Q: The target is the Transposase-like Mu C-terminal domain-containing protein from bacteria.

Target sequence: MLNAYLHRLYDSINSRGYIQVEQLVFDNRSNQRGSIRGRLHFYDNSLVDFGEVLVVRNKQVIKLRYAYHYQDADGKMIFRYDNAPHHPEISTHPHHKHAGSTIGPAQPPDLSEVLREIEQLIFEFD

Starting minibinder: LKIKKNKLISVEIELKSKNPEVDGPIIISALMSPKEVPDSFPKMYKRALELFEEDGELTEEVRKEIEKTFLKKYKEVLEEVKKNQ

The two are predicted to dock like this:
Amino acid sequence: MLNAYLHRLYDSINSRGYIQVEQLVFDNRSNQRGSIRGRLHFYDNSLVDFGEVLVVRNKQVIKLRYAYHYQDADGKMIFRYDNAPHHPEISTHPHHKHAGSTIGPAQPPDLSEVLREIEQLIFEFD
Amino acid sequence: LKIKKNKLISVEIELKSKNPEVDGPIIISALMSPKEVPDSFPKMYKRALELFEEDGELTEEVRKEIEKTFLKKYKEVLEEVKKNQ
Repeated sequence: MLNAYLHRLYDSINSRGYIQVEQLVFDNRSNQRGSIRGRLHFYDNSLVDFGEVLVVRNKQVIKLRYAYHYQDADGKMIFRYDNAPHHPEISTHPHHKHAGSTIGPAQPPDLSEVLREIEQLIFEFD
Repeated sequence: LKIKKNKLISVEIELKSKNPEVDGPIIISALMSPKEVPDSFPKMYKRALELFEEDGELTEEVRKEIEKTFLKKYKEVLEEVKKNQ
């Protein structure tokens, strides 16, 4: 169950040839709990730094905590998704997205969705 | 734009728990580029120590066994990187 989740995440990264993995580390305890941490670099020297804390409940993998922090080559945040419970005013609380200087509602993404958003930013000429 | 995927080193380390309340081993897995191997192994080792400490299993004897396991795997991975240069 947790192994299958980790394999799918692994495959998401491996299927994208433009990603340079600095490090991707995950741990699995009894196939019931674990964590993932990663730092991935892109062609334009931007990077995403991310983490997920996972448990299995009712035969489902639940993402208890996550953060996906995408930054440009100078280290400036472009966007961030996380579920830290510090923004109760947001309709999707605790899930939210930082983009530039704003914080707003967001559905919780998976890594594939975050990578697709990054792809649109790095391969667009606007 | 066409970008070729760089070859990555896959590492898996299985650590056995002596705690009867744990259903199975602790498995630490990592994917890294060859150049990141020296920096990644200390981080994986620290993570292993954290996991054993969270379960109350981290003794000096256990730490030494974990260290030995990681050093052996590190040596194996370095030889693999050397062969592929």

All structures and binding effects here are predicted from modelled interfaces, not measured.

Up, down, or flat: how does I27G affect binding?

A: Up, in the prediction. Position 27, on the binder's second strand, keeps its backbone pairing with target Asn28 and adds another hydrogen bond to it. Binder Pro25 gains bonds to target Asn28 and Ser30, though binder Ile3 and Asn6 lose packing. Glycine may let the strand settle differently. This variant becomes the template, the best design so far, on which the next is built and judged.

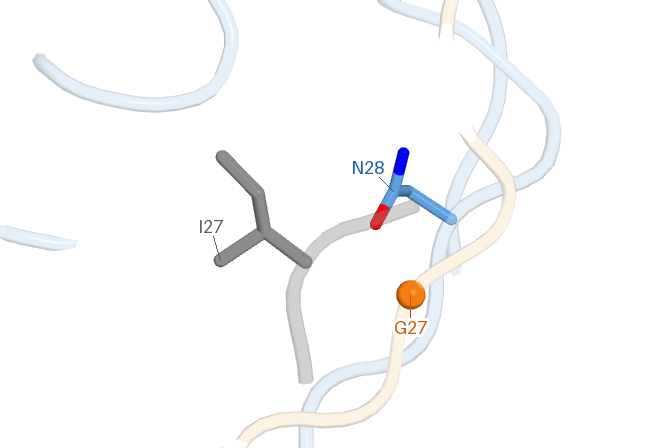
I27G beside target Asn28, with the old side chain gray, the new one orange and target residues blue. Here and below, any dashes link polar atoms that lie close in one sampled model; the description keeps to bonds found in a majority of the models.

Q: Is the L31T variant a weaker or stronger partner?

A: Neither, by prediction, so the template stays. Threonine keeps this strand position's backbone bond to target Leu24, which may matter more here than the side chain.

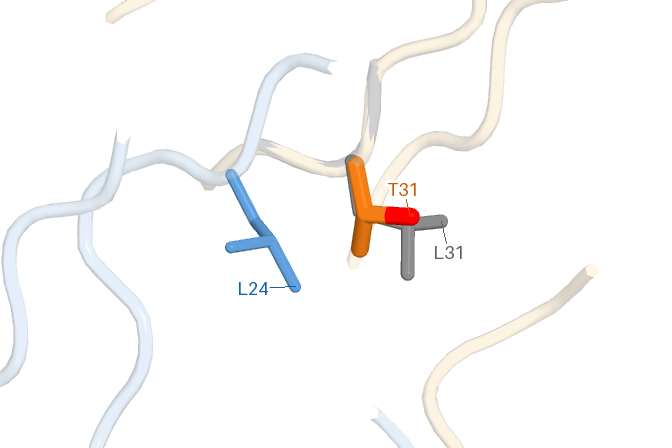
L31T beside target Leu24.

Q: Does L8F/S29A impair binding?

A: Yes, predicted binding is impaired, and both edits are dropped. In a binder loop, Phe8 reaches target Asn14 as well as Val21, while Ala29 keeps the strand paired with target Phe26. However, binder Ser33 loses its backbone bond to target Glu22, and binder Met32 leaves target Gln23. Either edit could be loosening that end of the strand.

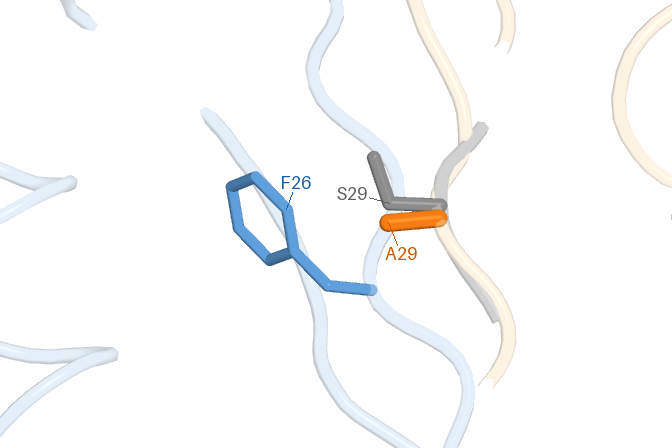
S29A beside target Phe26.

Q: Characterise the binding outcome of E36A/S40T.

A: Improved predicted binding, making this the template. Both edits lie in the binder's first helix. Alanine still touches target Glu22 but removes a negative charge beside it, plausibly easing repulsion. Threonine keeps serine's hydrogen bond to target Gln23. Binder Ile3 also regains contact with target Tyr18 and Tyr43. Neither edit can take sole credit.

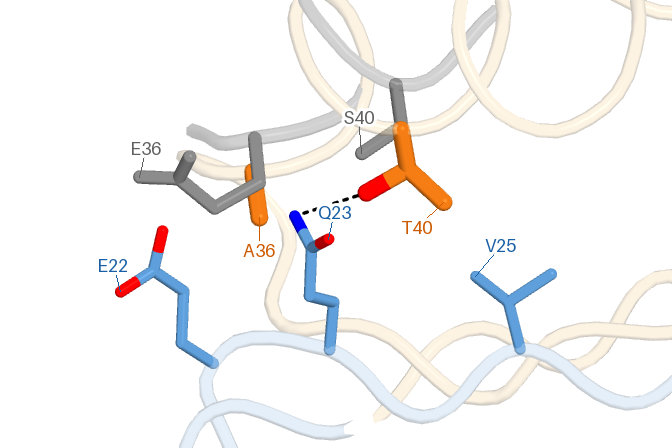
E36A/S40T with target Glu22, Gln23 and Val25.

Q: How does K43I fare against the template?

A: About equally in the model, so it is not kept. The helix lysine hydrogen-bonds to target Gln23, whereas isoleucine rests against target Val25. The nonpolar contact may offset the lost polar one.

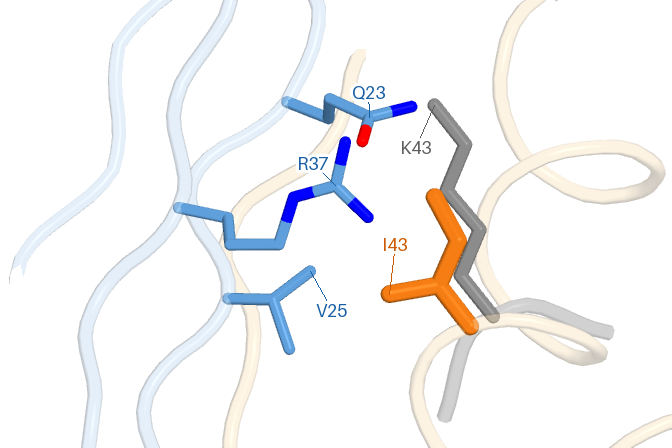
K43I with target Gln23, Val25 and Arg37.

Q: Is R47Q likely to strengthen binding?

A: No, it is expected to weaken it, so the helix keeps Arg47. Glutamine hydrogen-bonds to target Asp27 and Ser35 but cannot replace arginine's salt bridge to Asp27. Binder Asp55 also loses its bridge to target Arg33. These charge pairs seem to outweigh any relief from removing a positive charge near target Arg37.

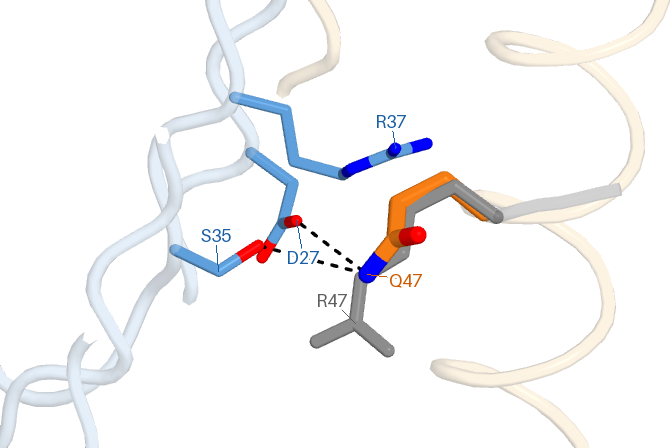
R47Q with target Asp27, Ser35 and Arg37.

Q: Does G27I/S33L send binding up, down, or leave it flat?

A: Up, as modelled, and this becomes the template. In the loop after the binder's second strand, Leu33 retains serine's backbone bond to target Glu22 and adds packing against target Gln20 and Glu22. The restored Ile27 still pairs with target Asn28, and binder Lys2 and Lys5 settle against target Gly17. Leucine's added contact is a plausible explanation, since glycine was favored at 27 earlier, but S33L is not tested alone.

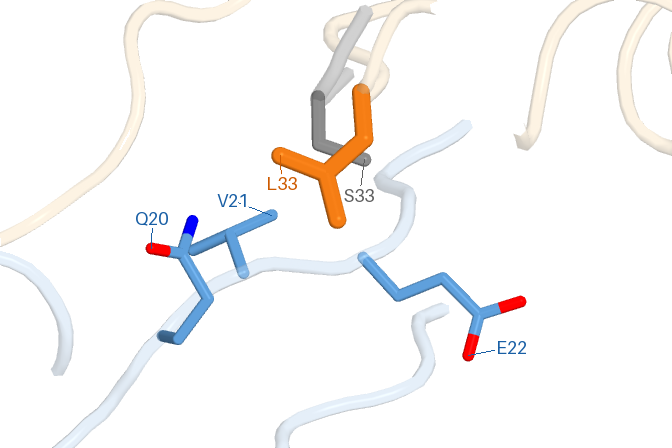
S33L with target Gln20, Val21 and Glu22.

Q: Does L8T make a weaker or stronger partner?

A: Apparently neither, in the prediction, and Leu8 stays. This binder loop residue leans on target Val21, while threonine only grazes target Gln20 and Val21. That packing seems to contribute little.

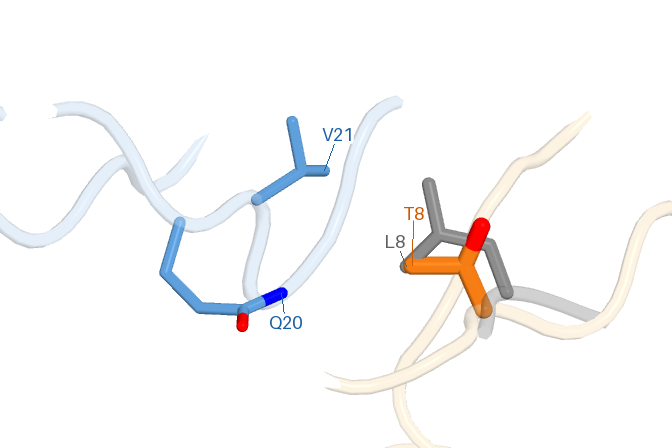
L8T with target Gln20 and Val21.

Q: Does T40H impair binding?

A: Yes, predicted binding falls sharply, so the binder keeps Thr40. Histidine trades the hydrogen bond to target Gln23 for one to Glu22. The binder's N-terminal loop also loses contacts with target Gly17 and Phe123, including a backbone bond. The ring may be too bulky for this helix position, shifting the binder.

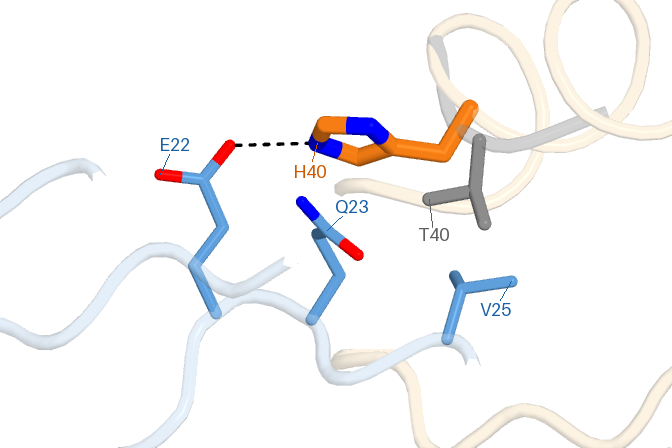
T40H with target Glu22, Gln23 and Val25.

Q: What is the binding outcome of L1A/I3L?

A: Essentially unchanged predicted binding, and the template stands. In the binder's N-terminal loop, Ala1 keeps target Tyr43 but loses Phe123. Binder Leu3 retains isoleucine's contacts and adds target Ile19 and Phe42. The loss and gain may cancel.

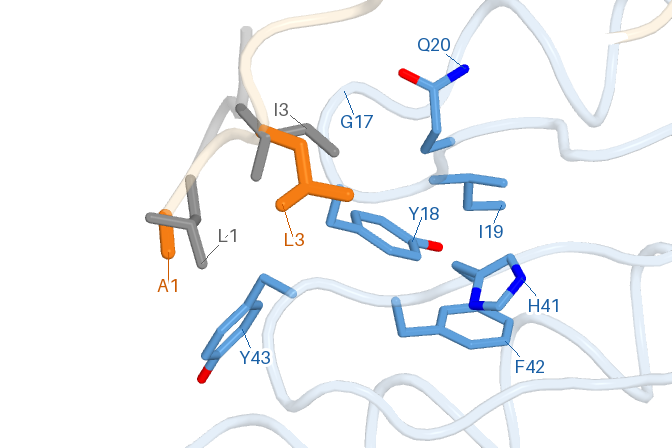
L1A/I3L with target Gly17 through Gln20 and His41 through Tyr43.

Q: How does K5Y/D39L compare with the template?

A: It is predicted to fare worse and is set aside. In the binder loop, Tyr5 keeps lysine's hydrogen bond to the backbone of target Arg16 but loses the bond to Asn14 and the contact with Gly17. On the helix, Leu39 removes a like charge near target Glu22, yet gives up a hydrogen bond to target Gln23 and finds no lasting contact. Either loss could be responsible.

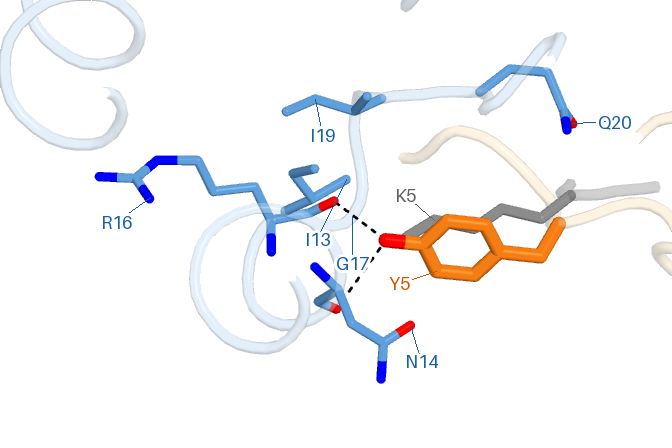
K5Y with nearby target residues, including Asn14, Arg16 and Gly17.

Q: Is I26V likely to strengthen binding?

A: No, it is computed to be about neutral and is not carried forward. Both side chains lie against target Arg29 from the binder strand, so isoleucine's extra carbon seems dispensable.

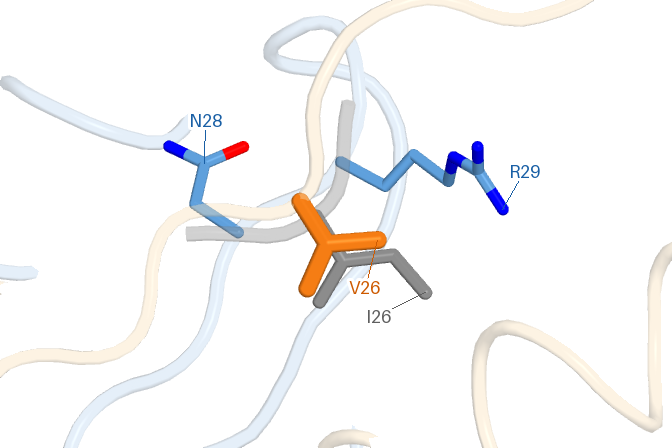
I26V with target Asn28 and Arg29.

Q: Up, down, or flat for I28V/R47K?

A: Flat, by prediction, leaving the template as it is. Binder strand position 28 only brushes the target with either residue. On the helix, Lys47 preserves the salt bridge to target Asp27 and the hydrogen bond to target Ser35. Alongside R47Q, this suggests that positive charge matters more than arginine's shape.

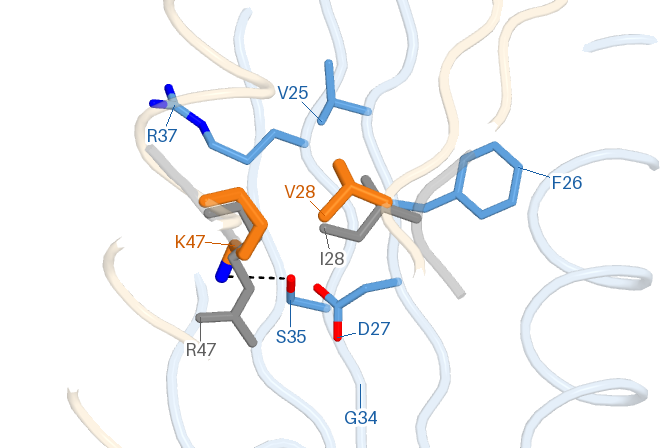
I28V/R47K with target residues including Val25, Phe26, Asp27 and Ser35.

Q: Is the S29L/R47Q variant a weaker or stronger partner?

A: Far weaker, the model suggests, and it is discarded. No reliable bound arrangement emerges, so new contacts cannot explain the result. In the template, strand residue Ser29 sits against target Phe26, and binder Arg47 pairs with target Asp27. R47Q was unfavorable alone, and leucine might add crowding, but that is conjecture.

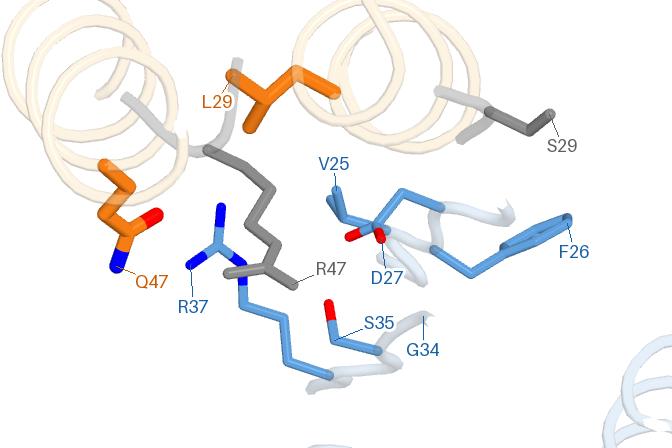
S29L/R47Q laid onto the template's pose, with target residues including Phe26, Asp27 and Ser35.

Q: Does L1E impair binding?

A: No, predicted binding is left intact, though without a gain the binder keeps Leu1. Glutamate loses target Tyr43 but still touches Phe123, suggesting a tolerant chain end.

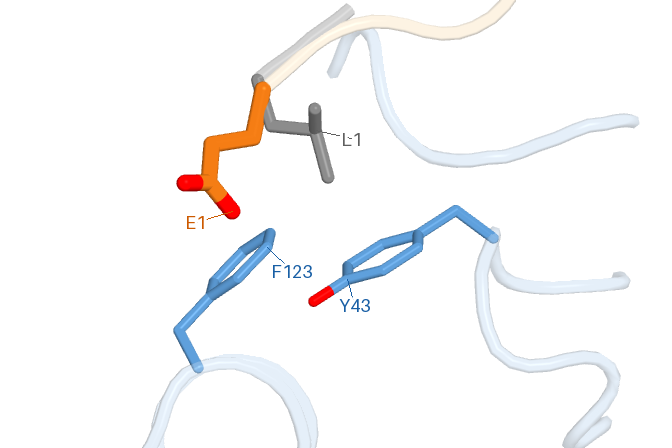
L1E with target Tyr43 and Phe123.

Q: Characterise the outcome of L31N/M44V.

A: Severely impaired predicted binding, so neither edit is kept. Binder Asn31 holds the strand's backbone bond to target Leu24 but loses leucine's packing against target Tyr10 and Leu24. On the helix, Val44 still meets target Val25, while binder Leu1 moves to a different patch. Lost nonpolar packing may contribute, but threonine was tolerated at 31 in an earlier template lacking that packing, and M44V could share the blame.

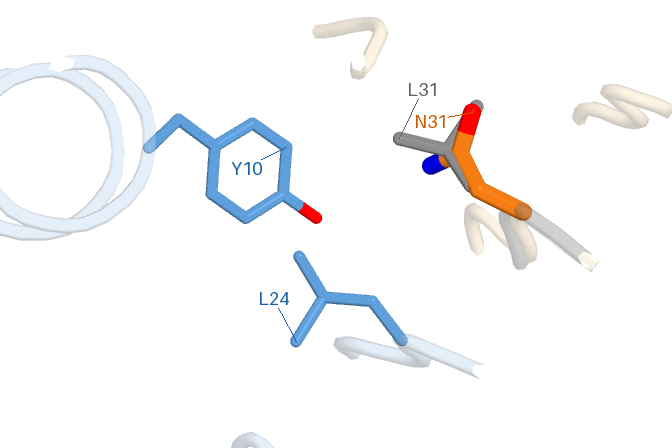
L31N with target Tyr10 and Leu24.

Q: Which design ranks best overall?

A: The one carrying S33L/E36A/S40T, with position 27 back to isoleucine. Its predicted binding is far better than the start's, and its interface is modelled with confidence.

Its sequence: LKIKKNKLISVEIELKSKNPEVDGPIIISALMLPKAVPDTFPKMYKRALELFEEDGELTEEVRKEIEKTFLKKYKEVLEEVKKNQ

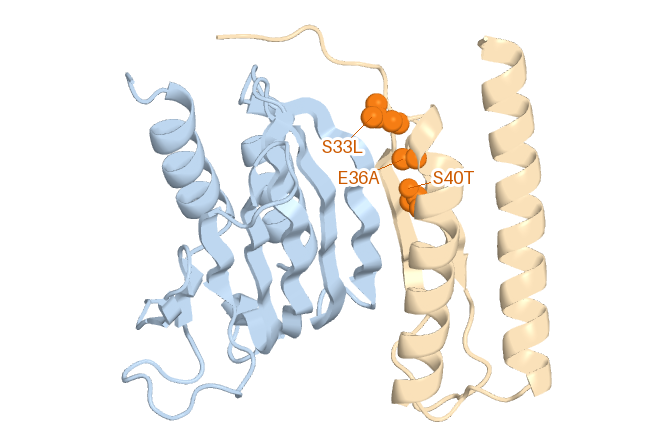
The final complex, with the target pale blue, the binder pale orange and side chains that differ from the start as orange spheres.

Q: What does this target want from a binder?

A: The predictions favor a strand whose backbone pairs with target Asn28, Phe26, Leu24 and Glu22 through binder positions 27, 29, 31 and 33. The best design has a small serine at 29 and leucines at 31 and 33 for packing. On the helix, they favor a positive residue at 47 for target Asp27, a small hydrogen-bonding residue at 40 for target Gln23, and probably a neutral one at 36 beside target Glu22. In the N-terminal loop, an aliphatic residue at 3 covers target Tyr18 and Tyr43, while binder Lys5 bonds to the target's backbone.

Binder positions 1, 8, 26, 28 and 43 tolerate some change. The predictions argue against a bulky ring at 40 or losing the charge at 47 and, less certainly because the edits came in pairs, against leucine at 29, asparagine at 31, or giving up the hydrogen bonds at 5 and 39.